Scientist: The target is phage tail assembly chaperone G from Enterococcus: MLEIKHEELRLTVNNNGKPKTYVQSKIPMKRVLEYTEGEIGLFEKAAEQGREGASELELLDYRIGFVSKLFDDEDVTKEMLLEELDANEKEIIFDIINCRVLGNEKQEMVLSDDPKD

The starting binder is this nanobody: QVQLVETGGGLVQAGGSLRLSCAASGRTFFLSPMAWFRQAPGTEREFVALISFAGRTIYADSVKGRFVISRDNDKNMAYLQMNSLKSEDTAIYYCGASKLPLSSSIYSEDAWKYWGQGTQVTVSS

Predicted complex (target, then binder):
Amino acid sequence: MLEIKHEELRLTVNNNGKPKTYVQSKIPMKRVLEYTEGEIGLFEKAAEQGREGASELELLDYRIGFVSKLFDDEDVTKEMLLEELDANEKEIIFDIINCRVLGNEKQEMVLSDDPKD
Amino acid sequence: QVQLVETGGGLVQAGGSLRLSCAASGRTFFLSPMAWFRQAPGTEREFVALISFAGRTIYADSVKGRFVISRDNDKNMAYLQMNSLKSEDTAIYYCGASKLPLSSSIYSEDAWKYWGQGTQVTVSS
Repeated sequence: MLEIKHEELRLTVNNNGKPKTYVQSKIPMKRVLEYTEGEIGLFEKAAEQGREGASELELLDYRIGFVSKLFDDEDVTKEMLLEELDANEKEIIFDIINCRVLGNEKQEMVLSDDPKD
Repeated sequence: QVQLVETGGGLVQAGGSLRLSCAASGRTFFLSPMAWFRQAPGTEREFVALISFAGRTIYADSVKGRFVISRDNDKNMAYLQMNSLKSEDTAIYYCGASKLPLSSSIYSEDAWKYWGQGTQVTVSS
């Protein structure tokens, strides 16, 4: 189970009935730059290939891999997250990126956003 | 707060050149990609080019080889050097910025959250 709790990112896996929890409590500002450059890189590659943009699958795959690296634990991999996440949990990956990494408010419209930053 | 101000528009003859500037404010803005879009009368805003913080660039096919986007992160500036201008380049040019993640195609204005007021470029024959 992947969750945000008290400004911490937590991953609990069922290791054959022996649950293990991984915790990430700080996201350095360099992670913001790493994320933004990586996402633009997907669009750059799509443009080089003549595609309209990065696909939803490419974006999801990139984001899951990025989230796995946030735990600073070699045991937490993209493959582990792909195996442990419920299909209903795709939104938590986006929420982690959008809100915890990038600092955006959840569900805001870009054009109608209050300039309160 | 993110504020964007475009300058450098004007009237130019076909085949000529023009350089647009976009001044941006806001500390977190310098990590964001910056883009130029343009809008001719009766049309939607059309993607022209973008540049990431680290200098990755993407161009619309219609401007590749003629336009060069750049940025100066120390000054929070983005630039669009437009060469070999054609009458079909006539438009209001807008500077845009986004707080990632991008939810759809970068070519849609809906992917970009912040906009300047625009600057008119008119290319005469």

Where do they meet?

Colleague: On a mostly helical target surface, where hydrophobic I40, F43 and F94 lie among acidic E37, E39 and E44. Numbering runs sequentially along each chain, not by an antibody scheme. All structures and changes in binding here are computed, not measured.

Scientist: Take S52P/P101G/S104L. In CDR2, S52 hydrogen-bonds to target E37. In CDR3, P101 nestles among target Y35, F94, I97, N98 and L102, while S104 grazes target F43.

Colleague: Predicted affinity is far lower, and no reliable pose emerges. Proline lacks serine's hydroxyl and glycine has no ring to bury, so either loss could matter.

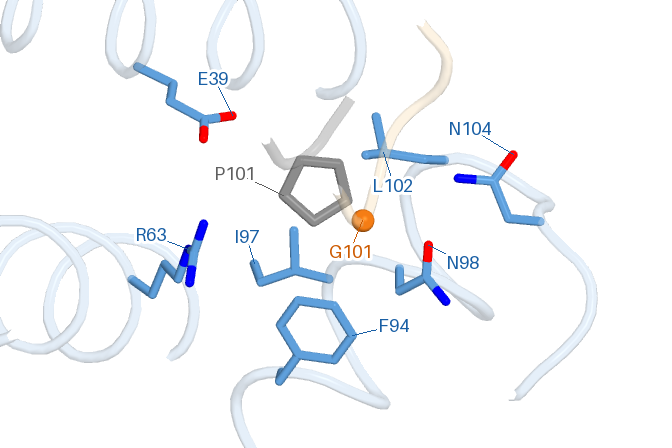
P101G overlaid on the earlier pose near target F94, I97 and N98, with the old side chain gray, the new residue orange and the target blue. Here and below, any dashes link polar atoms that lie close in one sampled model; the text goes by what most predictions agree on, which may be fewer bonds.

Scientist: What about S52I/P101N/S105A? It changes two of the same positions, plus S105, which hydrogen-bonds to the backbone of target E52.

Colleague: Again predicted affinity is much lower, with no dependable placement. Both hydroxyls go, and polar asparagine may suit proline's largely hydrophobic surroundings poorly.

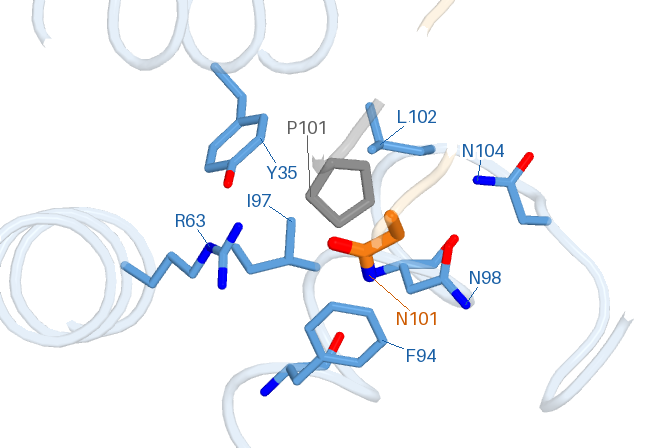
P101N overlaid on the earlier pose, beside target Y35, F94 and N98.

Scientist: And S105G/I106Y? Next to S105 and its hydrogen bond, I106 rests against target F43.

Colleague: Predicted affinity is about unchanged, so the starting design remains the current lead. Y106 still meets F43, while G105 makes no lasting contact, suggesting the serine's bond is dispensable.

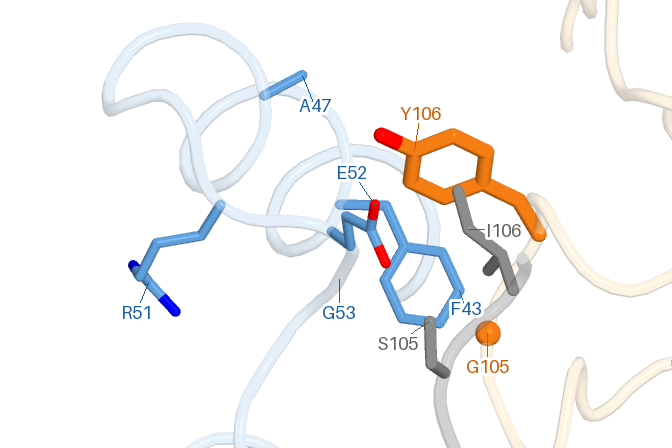
S105G/I106Y with target F43, A47 and E52.

Scientist: In T57R/S103R, T57 only brushes target E44, and S103 has no regular partner.

Colleague: This mutant has higher predicted affinity and becomes the current lead. R103 forms a salt bridge with target E91 and lies against target F94, suiting arginine's charged tip and long hydrocarbon stem. R57 stays peripheral, so R103 is the likelier contributor, though they change together.

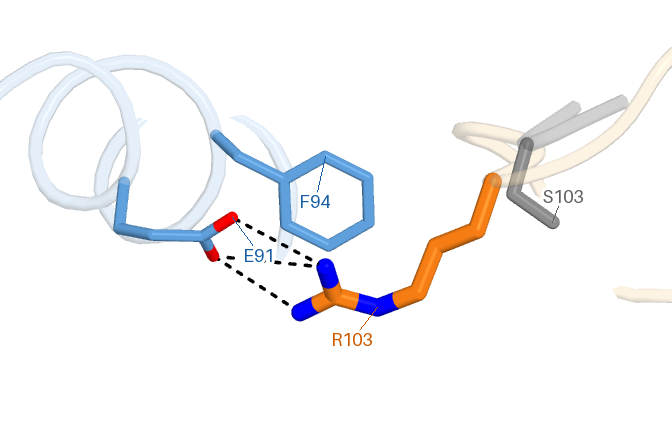
S103R with target E91 and F94.

Scientist: Now I58F/L100Q/P101T. Besides the proline, it replaces I58, which leans on target F43 and E44, and L100, which touches target T36 and makes a backbone hydrogen bond with target N104.

Colleague: Predicted affinity falls far below the current lead's, and the pose is uncertain. Two nonpolar CDR3 residues turn polar, and phenylalanine may fit position 58 badly.

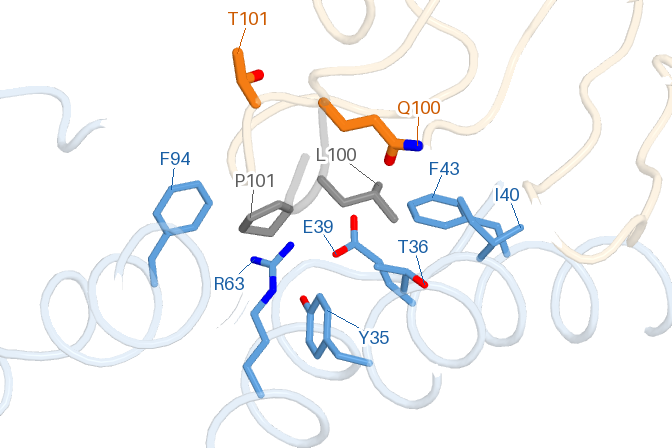
L100Q/P101T overlaid on the earlier pose, near target Y35, T36 and F94.

Scientist: How does F53Q/R56H/L102R fare? F53 skims target L33 and E37, R56 forms salt bridges with target E37 and E44, and binder L102 makes backbone hydrogen bonds with target E39 and R63.

Colleague: Its predicted affinity is far lower, without a trustworthy pose. Histidine, shorter and mostly neutral, probably cannot span both glutamates, though the other mutations may contribute.

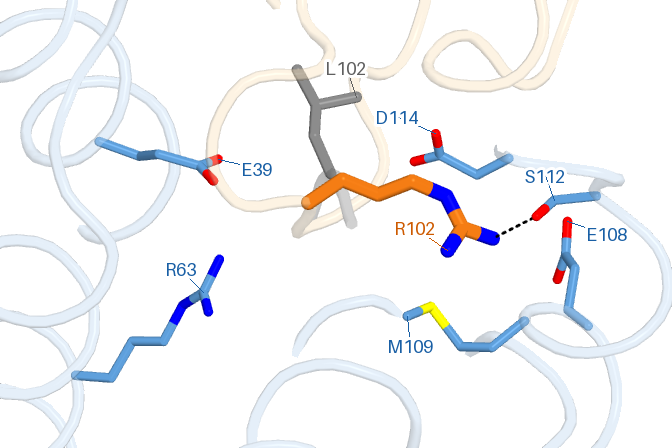
Binder L102R with target E39 and R63.

Scientist: Consider P33M/I58K/I106Y. P33 in CDR1 touches target I40, and both isoleucines contact target F43.

Colleague: Much lower predicted affinity results, and the binder cannot be placed confidently. I106Y is tolerated in an earlier mutant, so suspicion falls on methionine's length or lysine's charge beside a hydrophobic patch.

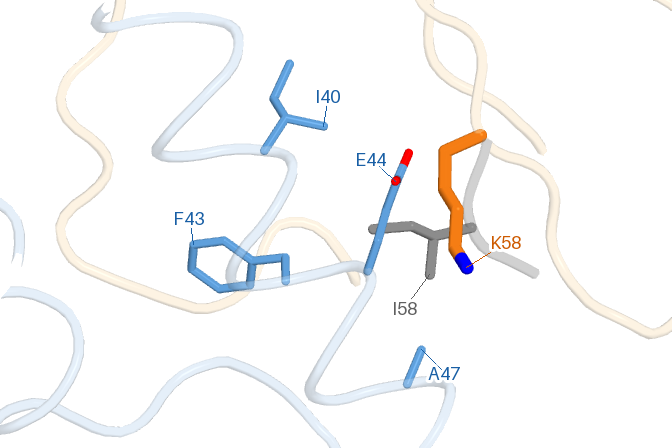
I58K with target I40, F43 and E44.

Scientist: What of L31G/I106V/Y107F? L31 lies against target V32, L33 and T36, I106 against target F43, and Y107 against target E52 and G53.

Colleague: Predicted affinity is higher, making this the current lead. G31 gains a backbone hydrogen bond with target T36, and binder F30 settles onto target V32 and L33. V106 keeps its F43 contact, and F107 adds one. Removing leucine may let CDR1 sit closer, but no single mutation can take the credit.

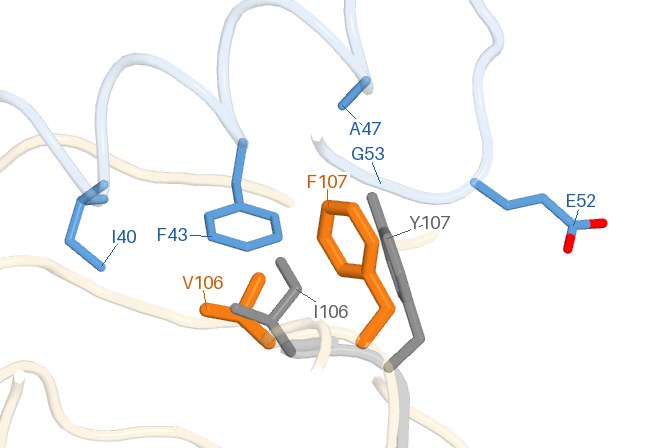
I106V/Y107F with target F43, E52 and G53.

Scientist: Then R56L/I58S, changing the arginine paired with target E37 and E44 and the isoleucine on target F43?

Colleague: Predicted affinity is far lower, with no settled pose. Leucine cannot form salt bridges and serine offers little hydrophobic surface, which plausibly undermines CDR2.

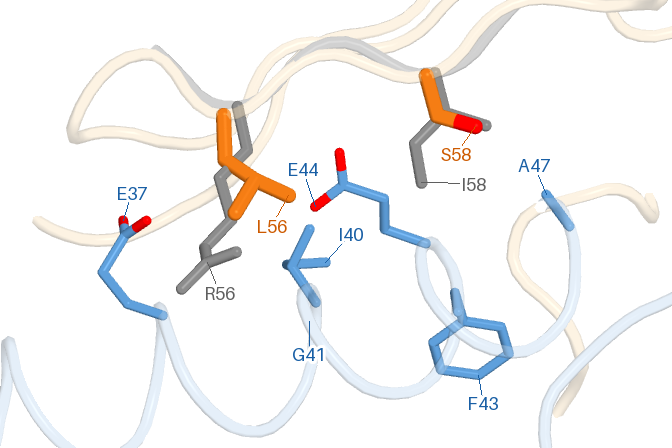
R56L/I58S with target E37, F43 and E44.

Scientist: I58A/K99E/L100H changes that isoleucine too. K99 grazes target N104, and L100 now rests on target T36 and I40.

Colleague: The mutant comes out much lower in predicted affinity. H100 keeps leucine's contacts and adds a hydrogen bond to target E39, but A58 loses target F43 and E44, and E99 has no stable partner. Lost packing and extra negative charge near an acidic surface may outweigh the new bond.

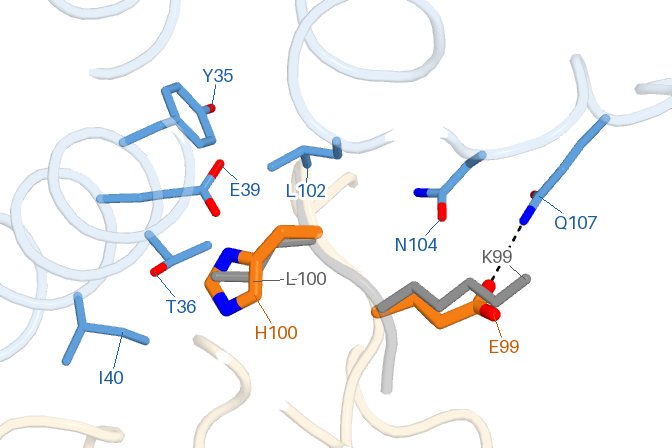
K99E/L100H with target T36, E39, I40 and N104.

Scientist: And S52N/P101Y/V106I? S52 bonds to target E37, P101 sits by target Y35 and F94, and V106 meets target F43.

Colleague: Predicted affinity is far lower, and no convincing pose appears. Earlier leads accommodate I106, so tyrosine's bulk or the change at 52 seems more likely responsible.

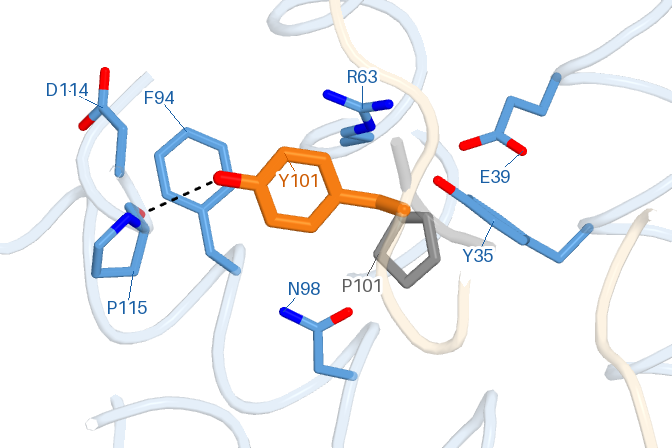
P101Y with target Y35, F94 and N98.

Scientist: In G31N/F53L/A54R, each old residue makes a backbone hydrogen bond, G31 with target T36 and the others with target E37. F53 also contacts target L33.

Colleague: Here predicted affinity is lower. R54 keeps the backbone bond but gains no salt bridge, N31 loses T36, and L53 hardly reaches the target. Looser contact at 31 and 53 is a plausible cause.

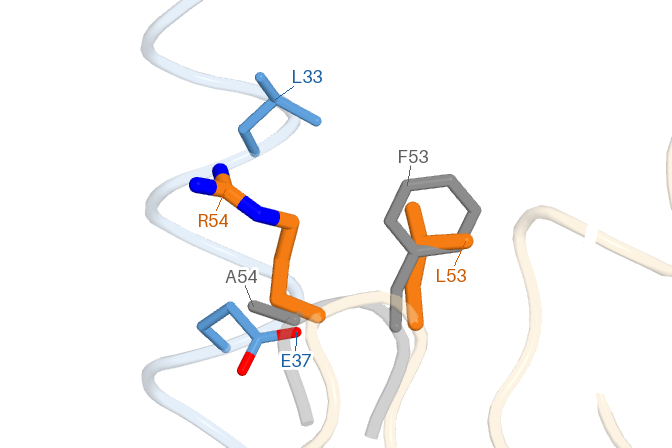
F53L/A54R with target L33 and E37.

Scientist: How about F30R/G31L/R103S? F30 covers target M29, V32 and L33, G31 bonds to target T36, and R103 engages target E91 and F94.

Colleague: That gives far lower predicted affinity. R30 leaves the hydrophobic patch, L31 touches it only lightly, and S103 loses both of arginine's partners. CDR1 and CDR3 probably both suffer.

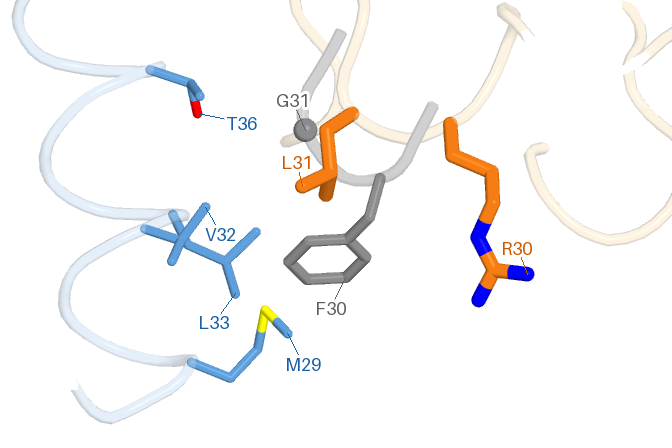
F30R/G31L with target M29, V32, L33 and T36.

Scientist: Take R27H/S52R/P101I. R27 has no consistent contact, while S52 and P101 still meet target E37 and the target Y35 region, respectively.

Colleague: Predicted affinity is much lower, with the pose unresolved. Isoleucine is hydrophobic, so proline's shape may matter too, although arginine at 52 could itself be too large.

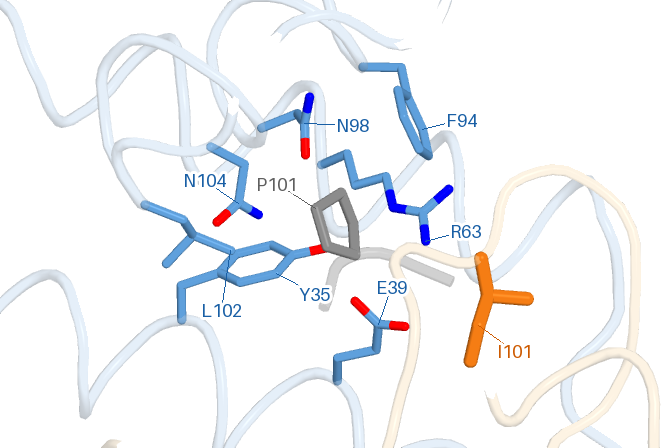
P101I overlaid on the earlier pose, near target Y35, F94 and N98.

Scientist: What happens with P101S/L102D, changing that proline and the neighbor whose backbone bonds to target E39 and R63?

Colleague: Predicted affinity is lower, though a pose survives. S101 touches target Y35 and makes a backbone bond with target N98, but loses target F94 and I97. D102 loses both backbone bonds. Binder K99 gains a salt bridge with target E39 while nearing positive target R63, apparently too little compensation.

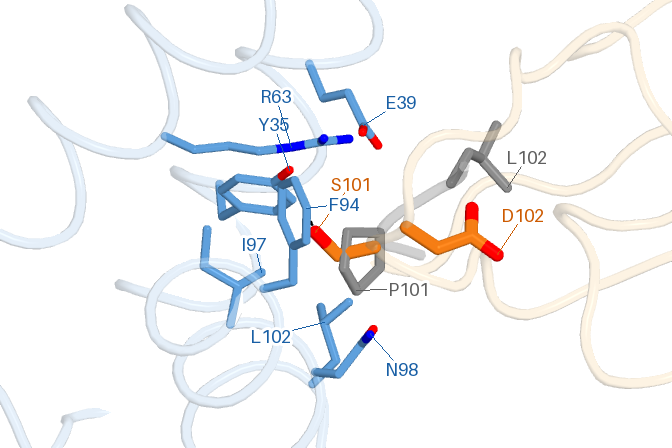
P101S/L102D with target Y35, E39, R63 and N98.

Scientist: And A54G/Y114D? A54 touches target E37 and shares a backbone bond with it, while binder Y114 has no steady partner.

Colleague: Predicted affinity is essentially level, and the current lead stays. G54 keeps the bond, suggesting alanine's methyl matters little. Binder G31 loses its bond to target T36 without evident cost.

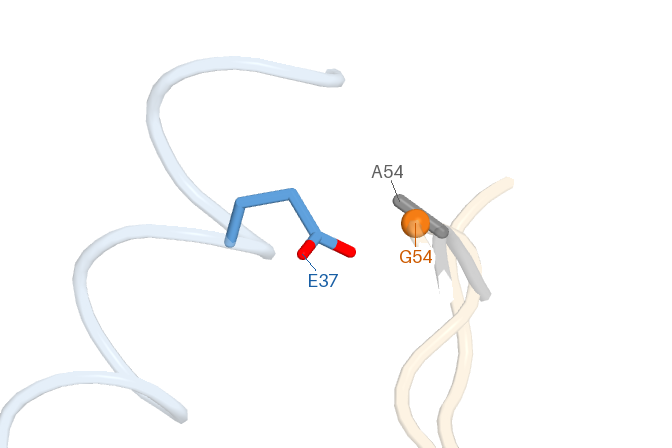
A54G with target E37.

Scientist: What about I58L/R103S? I58 contacts target F43 and E44, and R103 contacts target E91 and F94.

Colleague: Predicted affinity is far lower. L58 keeps the same partners, whereas S103 loses them. That points toward the missing arginine, though leucine's different branching could also contribute.

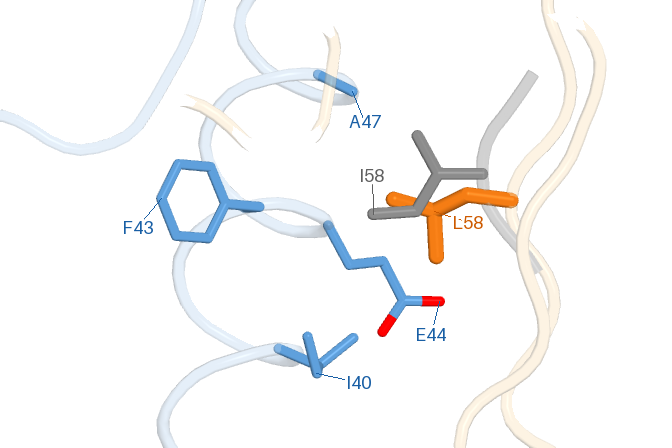
I58L with target I40, F43 and E44.

Scientist: Which design is best overall?

Colleague: The one carrying L31G/T57R/S103R/I106V/Y107F. Its predicted affinity is far higher than the starting design's, with moderate confidence in the modelled interface. Its sequence is: QVQLVETGGGLVQAGGSLRLSCAASGRTFFGSPMAWFRQAPGTEREFVALISFAGRRIYADSVKGRFVISRDNDKNMAYLQMNSLKSEDTAIYYCGASKLPLRSSVFSEDAWKYWGQGTQVTVSS

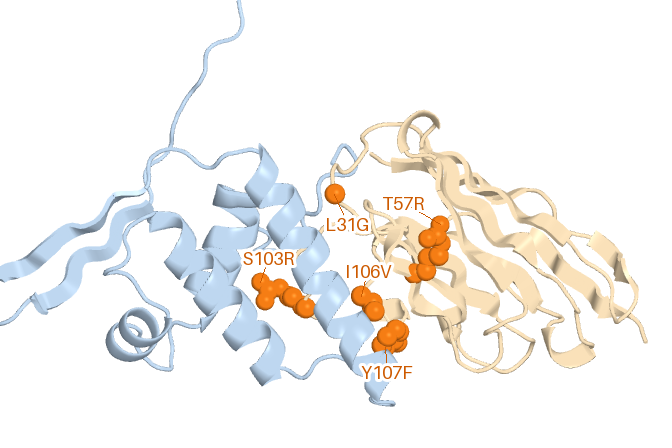
The final complex, with the target pale blue, the binder pale orange and side chains differing from the start as orange spheres.

Scientist: So what does this target want from a binder?

Colleague: The predictions favor arginines that reach its glutamates: R56 for target E37 and E44, and R103 for target E91. They also favor hydrophobic cover, with F30 on target M29, V32 and L33, with P33 and L100 on target I40, and with I58, V106 and F107 around target F43. Small residues complete the fit: glycine at 31, serine at 52 bonding to target E37, and proline at 101 beside target Y35 and F94, followed by the backbone bonds of binder L102.

Binder positions 54, 105 and 106 appear to tolerate some change. The predictions argue against removing R56 or R103, putting charges on the hydrophobic patches, or replacing S52, I58 or P101. Every mutant combines mutations, however, so each preference for a single position remains an inference.